Client: My target is a bacterial GIY-YIG domain-containing protein: MKQRKFYVYIITNKNNTTFYIGVSDNLMRRMFEHRNELIDGFSKKYQLHKLVYFEEFNYIYNAIRREKQLKNWHRDWKINLIKKDNPNFKDLSEEWFEEMPKQVRHDKKRDSEISSG

The starting nanobody is: QVQLQESGGGLVQPGGSLRLSCAASGSSISDYAVGWYRQDPGKGRELVALIFDDDVAYYAGSVKGRFTISRDNAKNTVYLEMSSLKPEDTAVYYCNAGLLGRRGNAEDFWGQGTQVTVSS

In silico complex, binder last:
């Protein structure tokens, strides 16, 4: 059995104006879902596709506690946290997926949306 | 280091079926996200199907309902079962295995590709 990991992460939009904090036991899959807008709700509504921060945990309760802590922070504190290791707000998931988001976004169509199997 | 070998491509009539295999060697792919991509000459690669290490799978809209991706960790192999094949499915099919690195860098490996041709 592989070691199970848990992640607290922060995603934002292109202009870094709206932030979402989440927790997942599969960060790579979760970012695929966010980048392809496969999760209904806030992150889809505001097109939050850019991963700007994450932390890894061995235990789910530590990740949940951290998520709640970060959700209660002032916006400026979140920005300072991100800037420590990612001052330019680069998409940390940019090279995780070969064809995303370049081809899908430039087409402006939703017909090619990837769906769960 | 993972090495990937695709097989199972060929020439098939419209409506036919093929099963592609992506056999891995060097390391287990059980922790990898594995995807099938296809490419027409002169175009970028298009994601066809993706299966994550927790066995959740996703499909391009153009192949949903016709293609099935699956993982057999005991054989260190990922499959793409293709049915109801159409001429527009003609392409070179590649498998890719990706793993999240420590600093957010993805580490991934590509196979050499297998040709699928759907023609009457």
């Amino acid at each position: 059995m592989k070691q199970r990991k848990f992640y607290v992460y922060i995603i934002t939009n292109k202009n870094n104006t709206t932030f979402y904090i989440g927790v997942s036991d599969n960060l790579m899959r979760r970012m695929f879902e966010h980048r392809n807008e496969l999760i209904d709700g806030f992150s889809k509504k505001y097109q939050l596709h850019k991963l700007v921060y994450f932390e890894e945990f061995n235990y789910i309760y530590n990740a949940i506690r951290r998520e709640k802590q970060l959700k209660n922070w002032h916006r400026d504190w979140k920005i300072n946290l991100i800037k420590k290791d990612n001052p330019n707000f680069k998409d940390l998931s940019e090279e995780w997926f070969e064809e995303m988001p370049k081809q899908v976004r430039h087409d402006k169509k939703r017909d090619s949306e990837i769906s769960s199997g | 280091q993972v090495q990937l070998q695709e097989s199972g491509g060929g020439l098939v009539q419209p409506g036919g079926s093929l099963r592609l295999s992506c056999a891995a060697s060097g390391s287990s792919i059980s922790d990898y996200a594995v995807g099938w991509y296809r490419q027409d000459p002169g175009k970028g690669r298009e994601l066809v199907a993706l299966i994550f290490d927790d066995d959740v799978a996703y499909y391009a809209g153009s192949v949903k309902g016709r293609f099935t991706i699956s993982r057999d960790n005991a054989k260190n192999t990922v499959y793409l079962e293709m049915s109801s094949l159409k001429p527009e499915d003609t392409a070179v099919y590649y498998c890719n295995a990706g793993l999240l690195g420590r600093r957010g860098n993805a580490e991934d490996f590509w196979g050499q590709g297998t040709q699928v041709t759907v023609s009457s």

How does it sit?

Consultant: Numbering sequentially along each chain, the binder's Phe52, Val56 and Tyr58 in CDR2 cover a target helix carrying Met28, Arg29, Phe32 and Glu33. In CDR3, Leu100 and Ala106 rest against target Trp96, while the framework meets target Phe32 and Glu98. These structures, like every gain, loss or tie we discuss, are computational estimates rather than measurements.

Client: What do F52S, D53Y and G104M do?

Consultant: That variant is predicted to bind far worse. Binder Phe52 originally covers target Met28, Arg29 and Phe32, and serine probably leaves that patch bare. No reliable pose emerges, however, and the other mutations may contribute.

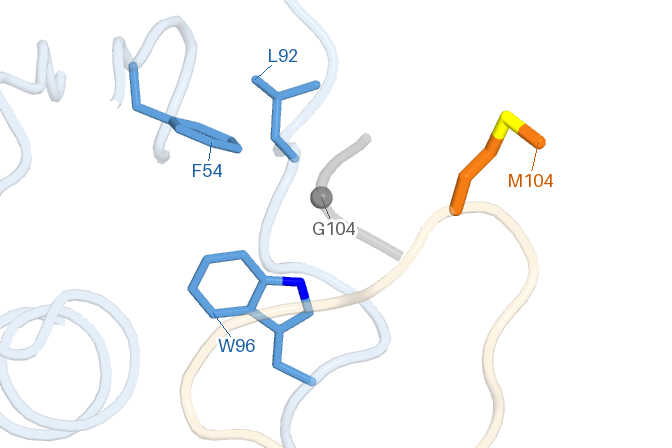
G104M overlaid on the earlier pose near target Phe54, Leu92 and Trp96, with the old residue gray, the new orange and the target's blue. Only one of the repeated predictions is pictured each time, with dashes for its possible hydrogen bonds; the text follows the consensus of the predictions, so the two can differ.

Client: And V56D with R103F?

Consultant: It comes out far behind in the prediction, with no dependable pose. Binder Val56 lies against target Arg29, while binder Arg103 only grazes target Phe54. Arginine's hydrocarbon stem may suit valine better than a charged neighbor.

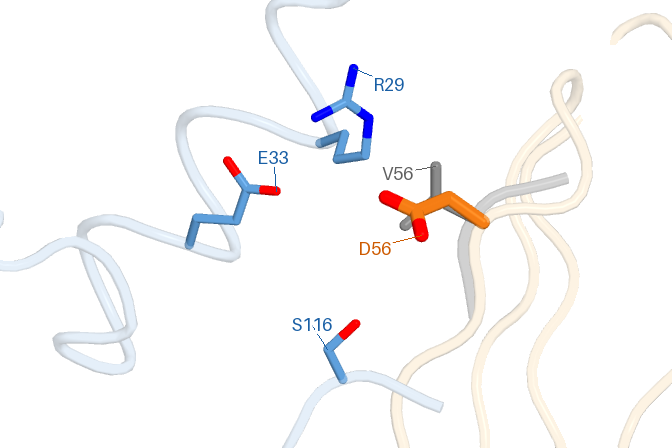
V56D on the earlier pose, near target Arg29 and Glu33.

Client: F52H and N105I?

Consultant: Predicted binding is far worse, and the placement is uncertain. Binder Asn105 hardly reaches target Trp96, so suspicion falls on histidine, a smaller, more polar cover for the target helix than phenylalanine.

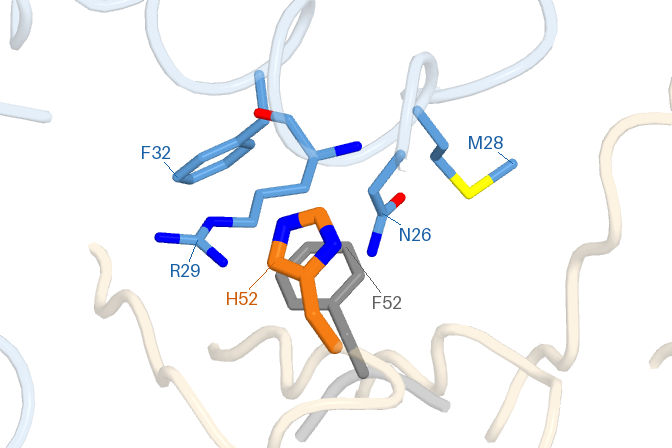
F52H beside target Met28, Arg29 and Phe32.

Client: What about A33L, F52Q and Y58F?

Consultant: They fall far behind in the prediction, without a settled pose. Glutamine removes the binder's ring at 52, phenylalanine lacks Tyr58's hydroxyl for hydrogen bonding to target Glu33, and leucine adds bulk near target Met28. Any could matter.

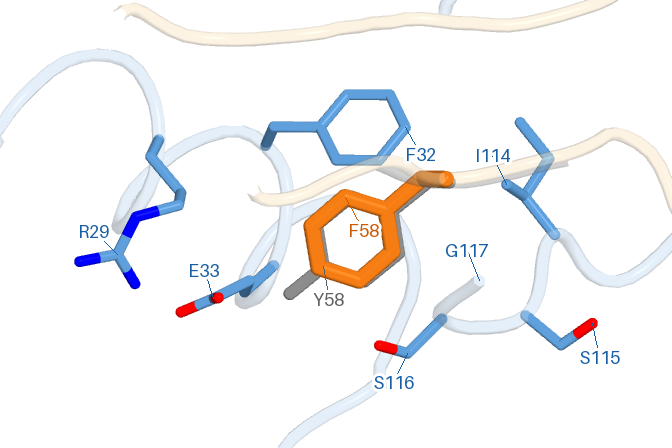
Y58F on the earlier pose, near target Arg29, Phe32 and Glu33.

Client: D31E with Y58L?

Consultant: This pair is predicted to bind far worse and cannot be placed reliably. Glutamate keeps the charge beside target Lys2, so the likelier cost is losing tyrosine's reach across target Arg29, Phe32, Glu33 and Leu38.

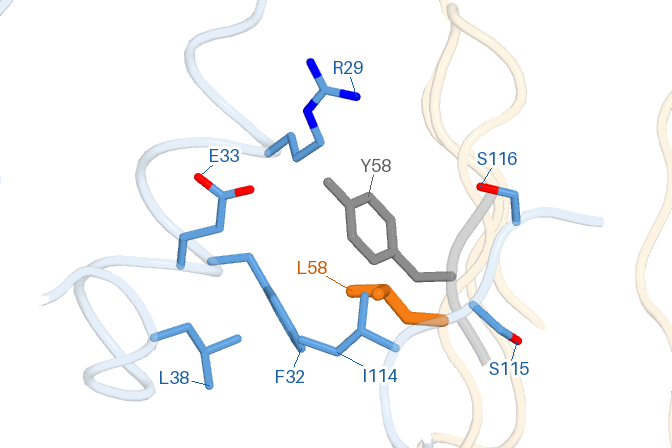
Y58L among target Arg29, Phe32, Glu33 and Leu38.

Client: D53G, L100G and G104K?

Consultant: The variant comes out behind in the prediction, its pose unresolved. The glycines remove binder Asp53's salt bridge to target Lys2 and binder Leu100's packing against target Leu27 and Trp96. That lost hydrophobic cover is a plausible cause.

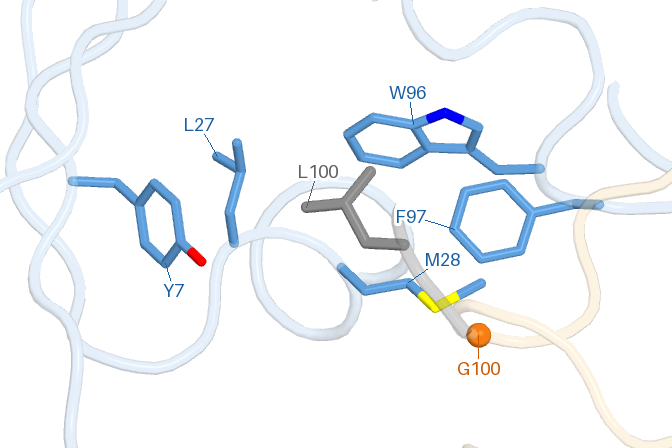
L100G on the earlier pose, near target Leu27 and Trp96.

Client: How about D53Y with A106L?

Consultant: Predicted binding is about level, so the starting design remains our template. In a shifted pose, binder Tyr53 loses the salt bridge but still hydrogen bonds to target Asn26, and binder Leu106 reaches target Met28 as well as Trp96. The bridge seems dispensable, unless the added packing offsets its loss.

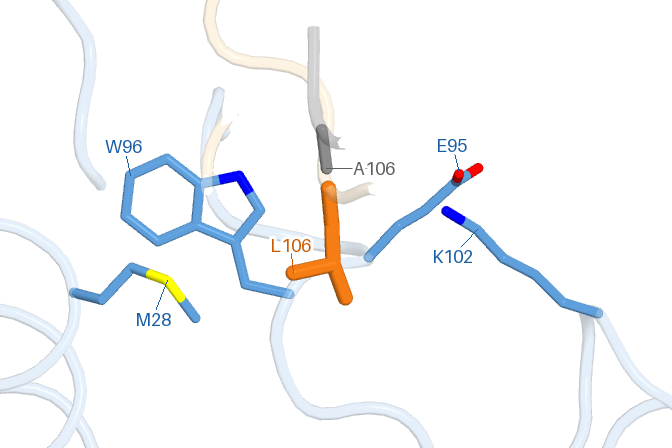
A106L beside target Met28 and Trp96.

Client: Y59W and R102D?

Consultant: The prediction puts them far behind, with no trustworthy pose. Neither original residue touches the target consistently, so the contacts don't explain it.

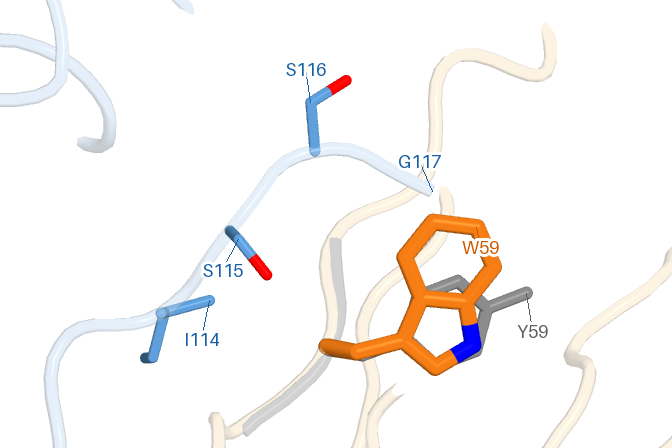
Y59W on the earlier pose, near target Ile114 and Ser115.

Client: D31K and G98V?

Consultant: This variant is predicted to bind far better and becomes the template. Binder Val98 packs against target Met28, which glycine only brushes, while binder Lys31 gives up the contact with target Lys2. Filling space beside a nonpolar methionine probably helps, though the two mutations aren't separated.

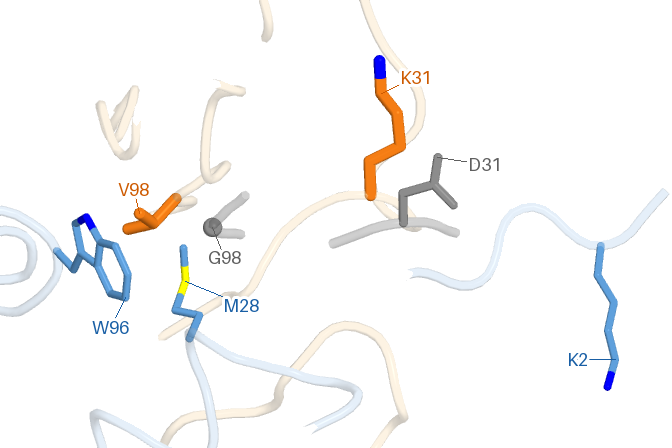
G98V and D31K with target Lys2, Met28 and Trp96.

Client: What of D53S with A106V?

Consultant: It comes out ahead in the prediction, and both mutations join the template. Binder Ser53 keeps the hydrogen bond to target Asn26, and binder Val106 offers target Trp96 a larger nonpolar surface. The pose shifts, bringing binder Asp54 against target Asn26 but also near the like-charged target Asp25. A snugger fit may outweigh that repulsion.

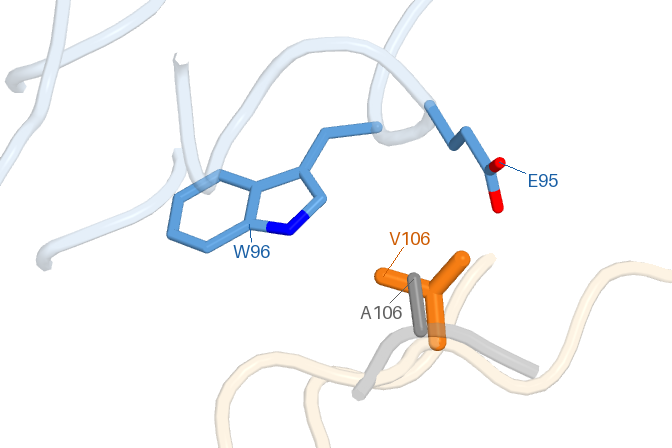
A106V beside target Glu95 and Trp96.

Client: D54G and Y59W?

Consultant: They are predicted to bind far worse, with no clear placement. Glycine forfeits binder Asp54's salt bridge to target Arg29 and its hydrogen bond to target Asn26. Yet Y59W also appears in an earlier steep decline, so it may share the blame.

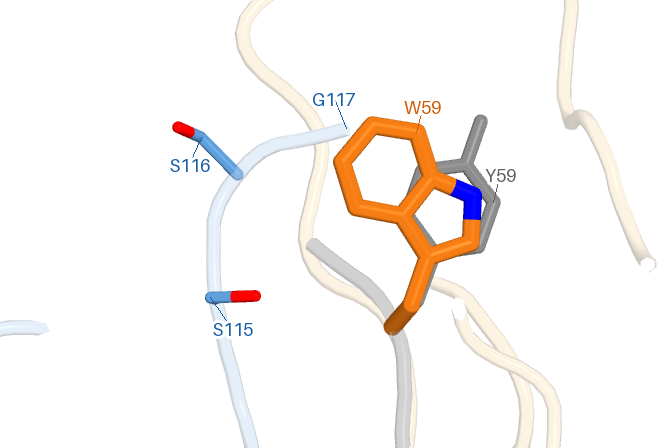
Y59W on the earlier pose, near target Ser115 and Ser116.

Client: G104S with V106I?

Consultant: The prediction is roughly a tie, and the template stays. Binder Ser104 retains the backbone hydrogen bond to target Trp96 and adds contact with target Phe54 and Leu92. Binder Ile106, like valine, leans on target Trp96. The extra contact brings no evident benefit.

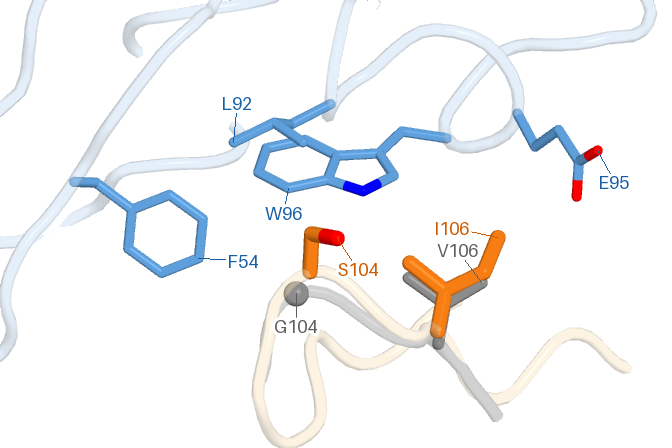
G104S and V106I with target Phe54, Leu92 and Trp96.

Client: L99M, G104Y and D108K?

Consultant: Together they are predicted to bind better, and all enter the template. Binder Tyr104 trades the backbone hydrogen bond for packing against target Phe54 and Leu92. Where aspartate has no steady partner, binder Lys108 forms a salt bridge with target Glu98 and hydrogen bonds to the backbone of target Glu95, so positive charge plausibly suits this acidic loop. Binder Met99 only skims target Met28. The pose also moves, bringing binder Val98 onto target Trp96 and binder Leu100 onto target Tyr7, so no single mutation earns the credit.

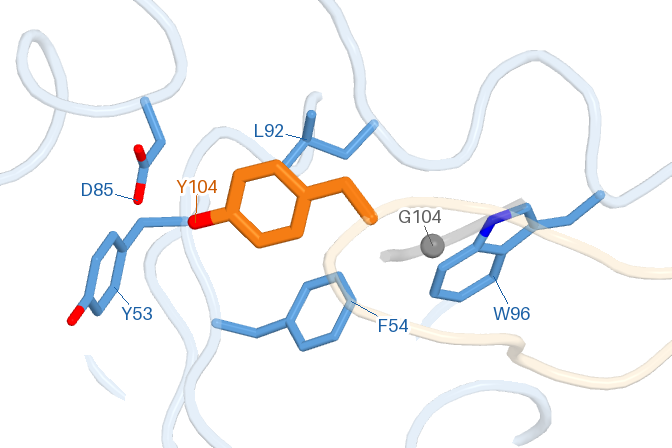
G104Y near target Phe54, Leu92 and Trp96.

Client: V98G with K108S?

Consultant: That comes out behind in the prediction. In an altered pose, glycine gives up valine's packing against target Met28 and Trp96, and serine makes neither of lysine's links to the acidic loop. Either loss could be responsible.

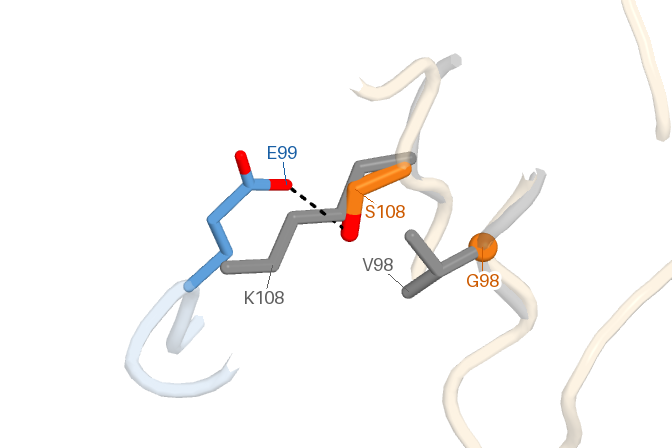
K108S and V98G, with the old binder overlaid on the new pose and target Glu99 drawn.

Client: And V98G with K108D?

Consultant: It too is predicted to bind worse. Restoring both starting residues shifts the pose and loses the same contacts, although binder Tyr104 gains a backbone hydrogen bond to target Trp96. Because both variants share V98G, the lysine's own contribution remains uncertain.

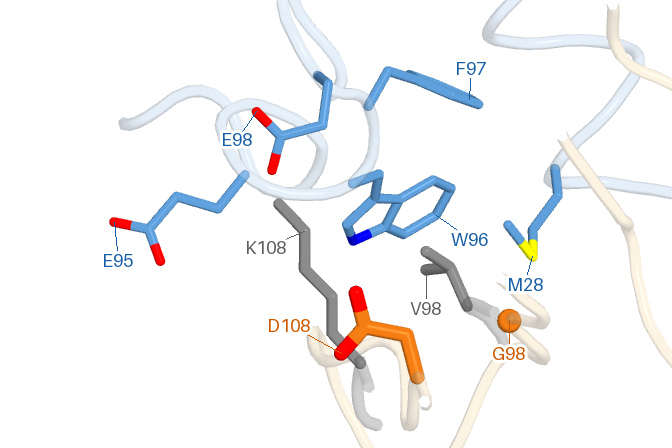
V98G and K108D with target Met28, Glu95, Trp96 and Glu98.

Client: Y58W and L100T?

Consultant: Predicted binding is worse. As the pose shifts, binder Trp58 keeps only target Phe32, losing the hydrogen bond to target Glu33. Binder Thr100 holds target Phe54 and Trp96 but releases Tyr7, Leu27 and Met28. The larger ring probably fits the helix poorly, and threonine may be too short and polar for its hydrophobic surroundings.

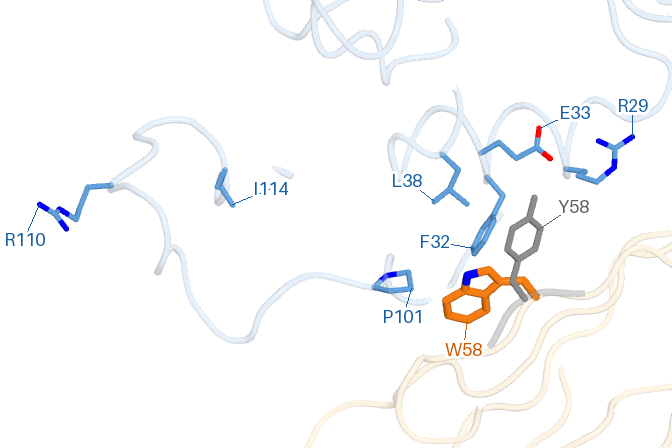
Y58W near target Arg29, Phe32 and Glu33.

Client: Which design leads overall?

Consultant: The template carrying D31K, D53S, G98V, L99M, G104Y, A106V and D108K. It is predicted to bind far better than the start, with a confidently modelled interface: QVQLQESGGGLVQPGGSLRLSCAASGSSISKYAVGWYRQDPGKGRELVALIFSDDVAYYAGSVKGRFTISRDNAKNTVYLEMSSLKPEDTAVYYCNAVMLGRRYNVEKFWGQGTQVTVSS

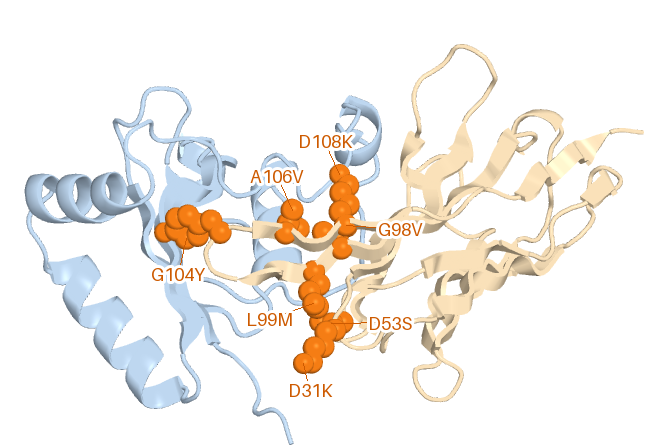
The final complex, with the target pale blue, the binder pale orange and the changed side chains as orange spheres.

Client: So what does this target want from a binder?

Consultant: Along the target helix, the predictions favor the binder's aromatic Phe52, hydroxyl-bearing Tyr58 and nonpolar Val56, with acidic Asp54 facing target Arg29. Binder position 53 seems more tolerant, with several side chains able to hydrogen bond to target Asn26.

Around target Met28, Phe54 and Trp96, they favor hydrophobic cover from binder Val98, Leu100, Tyr104 and Val106, plus a positive Lys108 beside target Glu98. They disfavor polar replacements at binder position 52, swapping out Tyr58, and shrinking positions 54, 98 or 100. Since the mutations always come in groups, each of these preferences is an inference.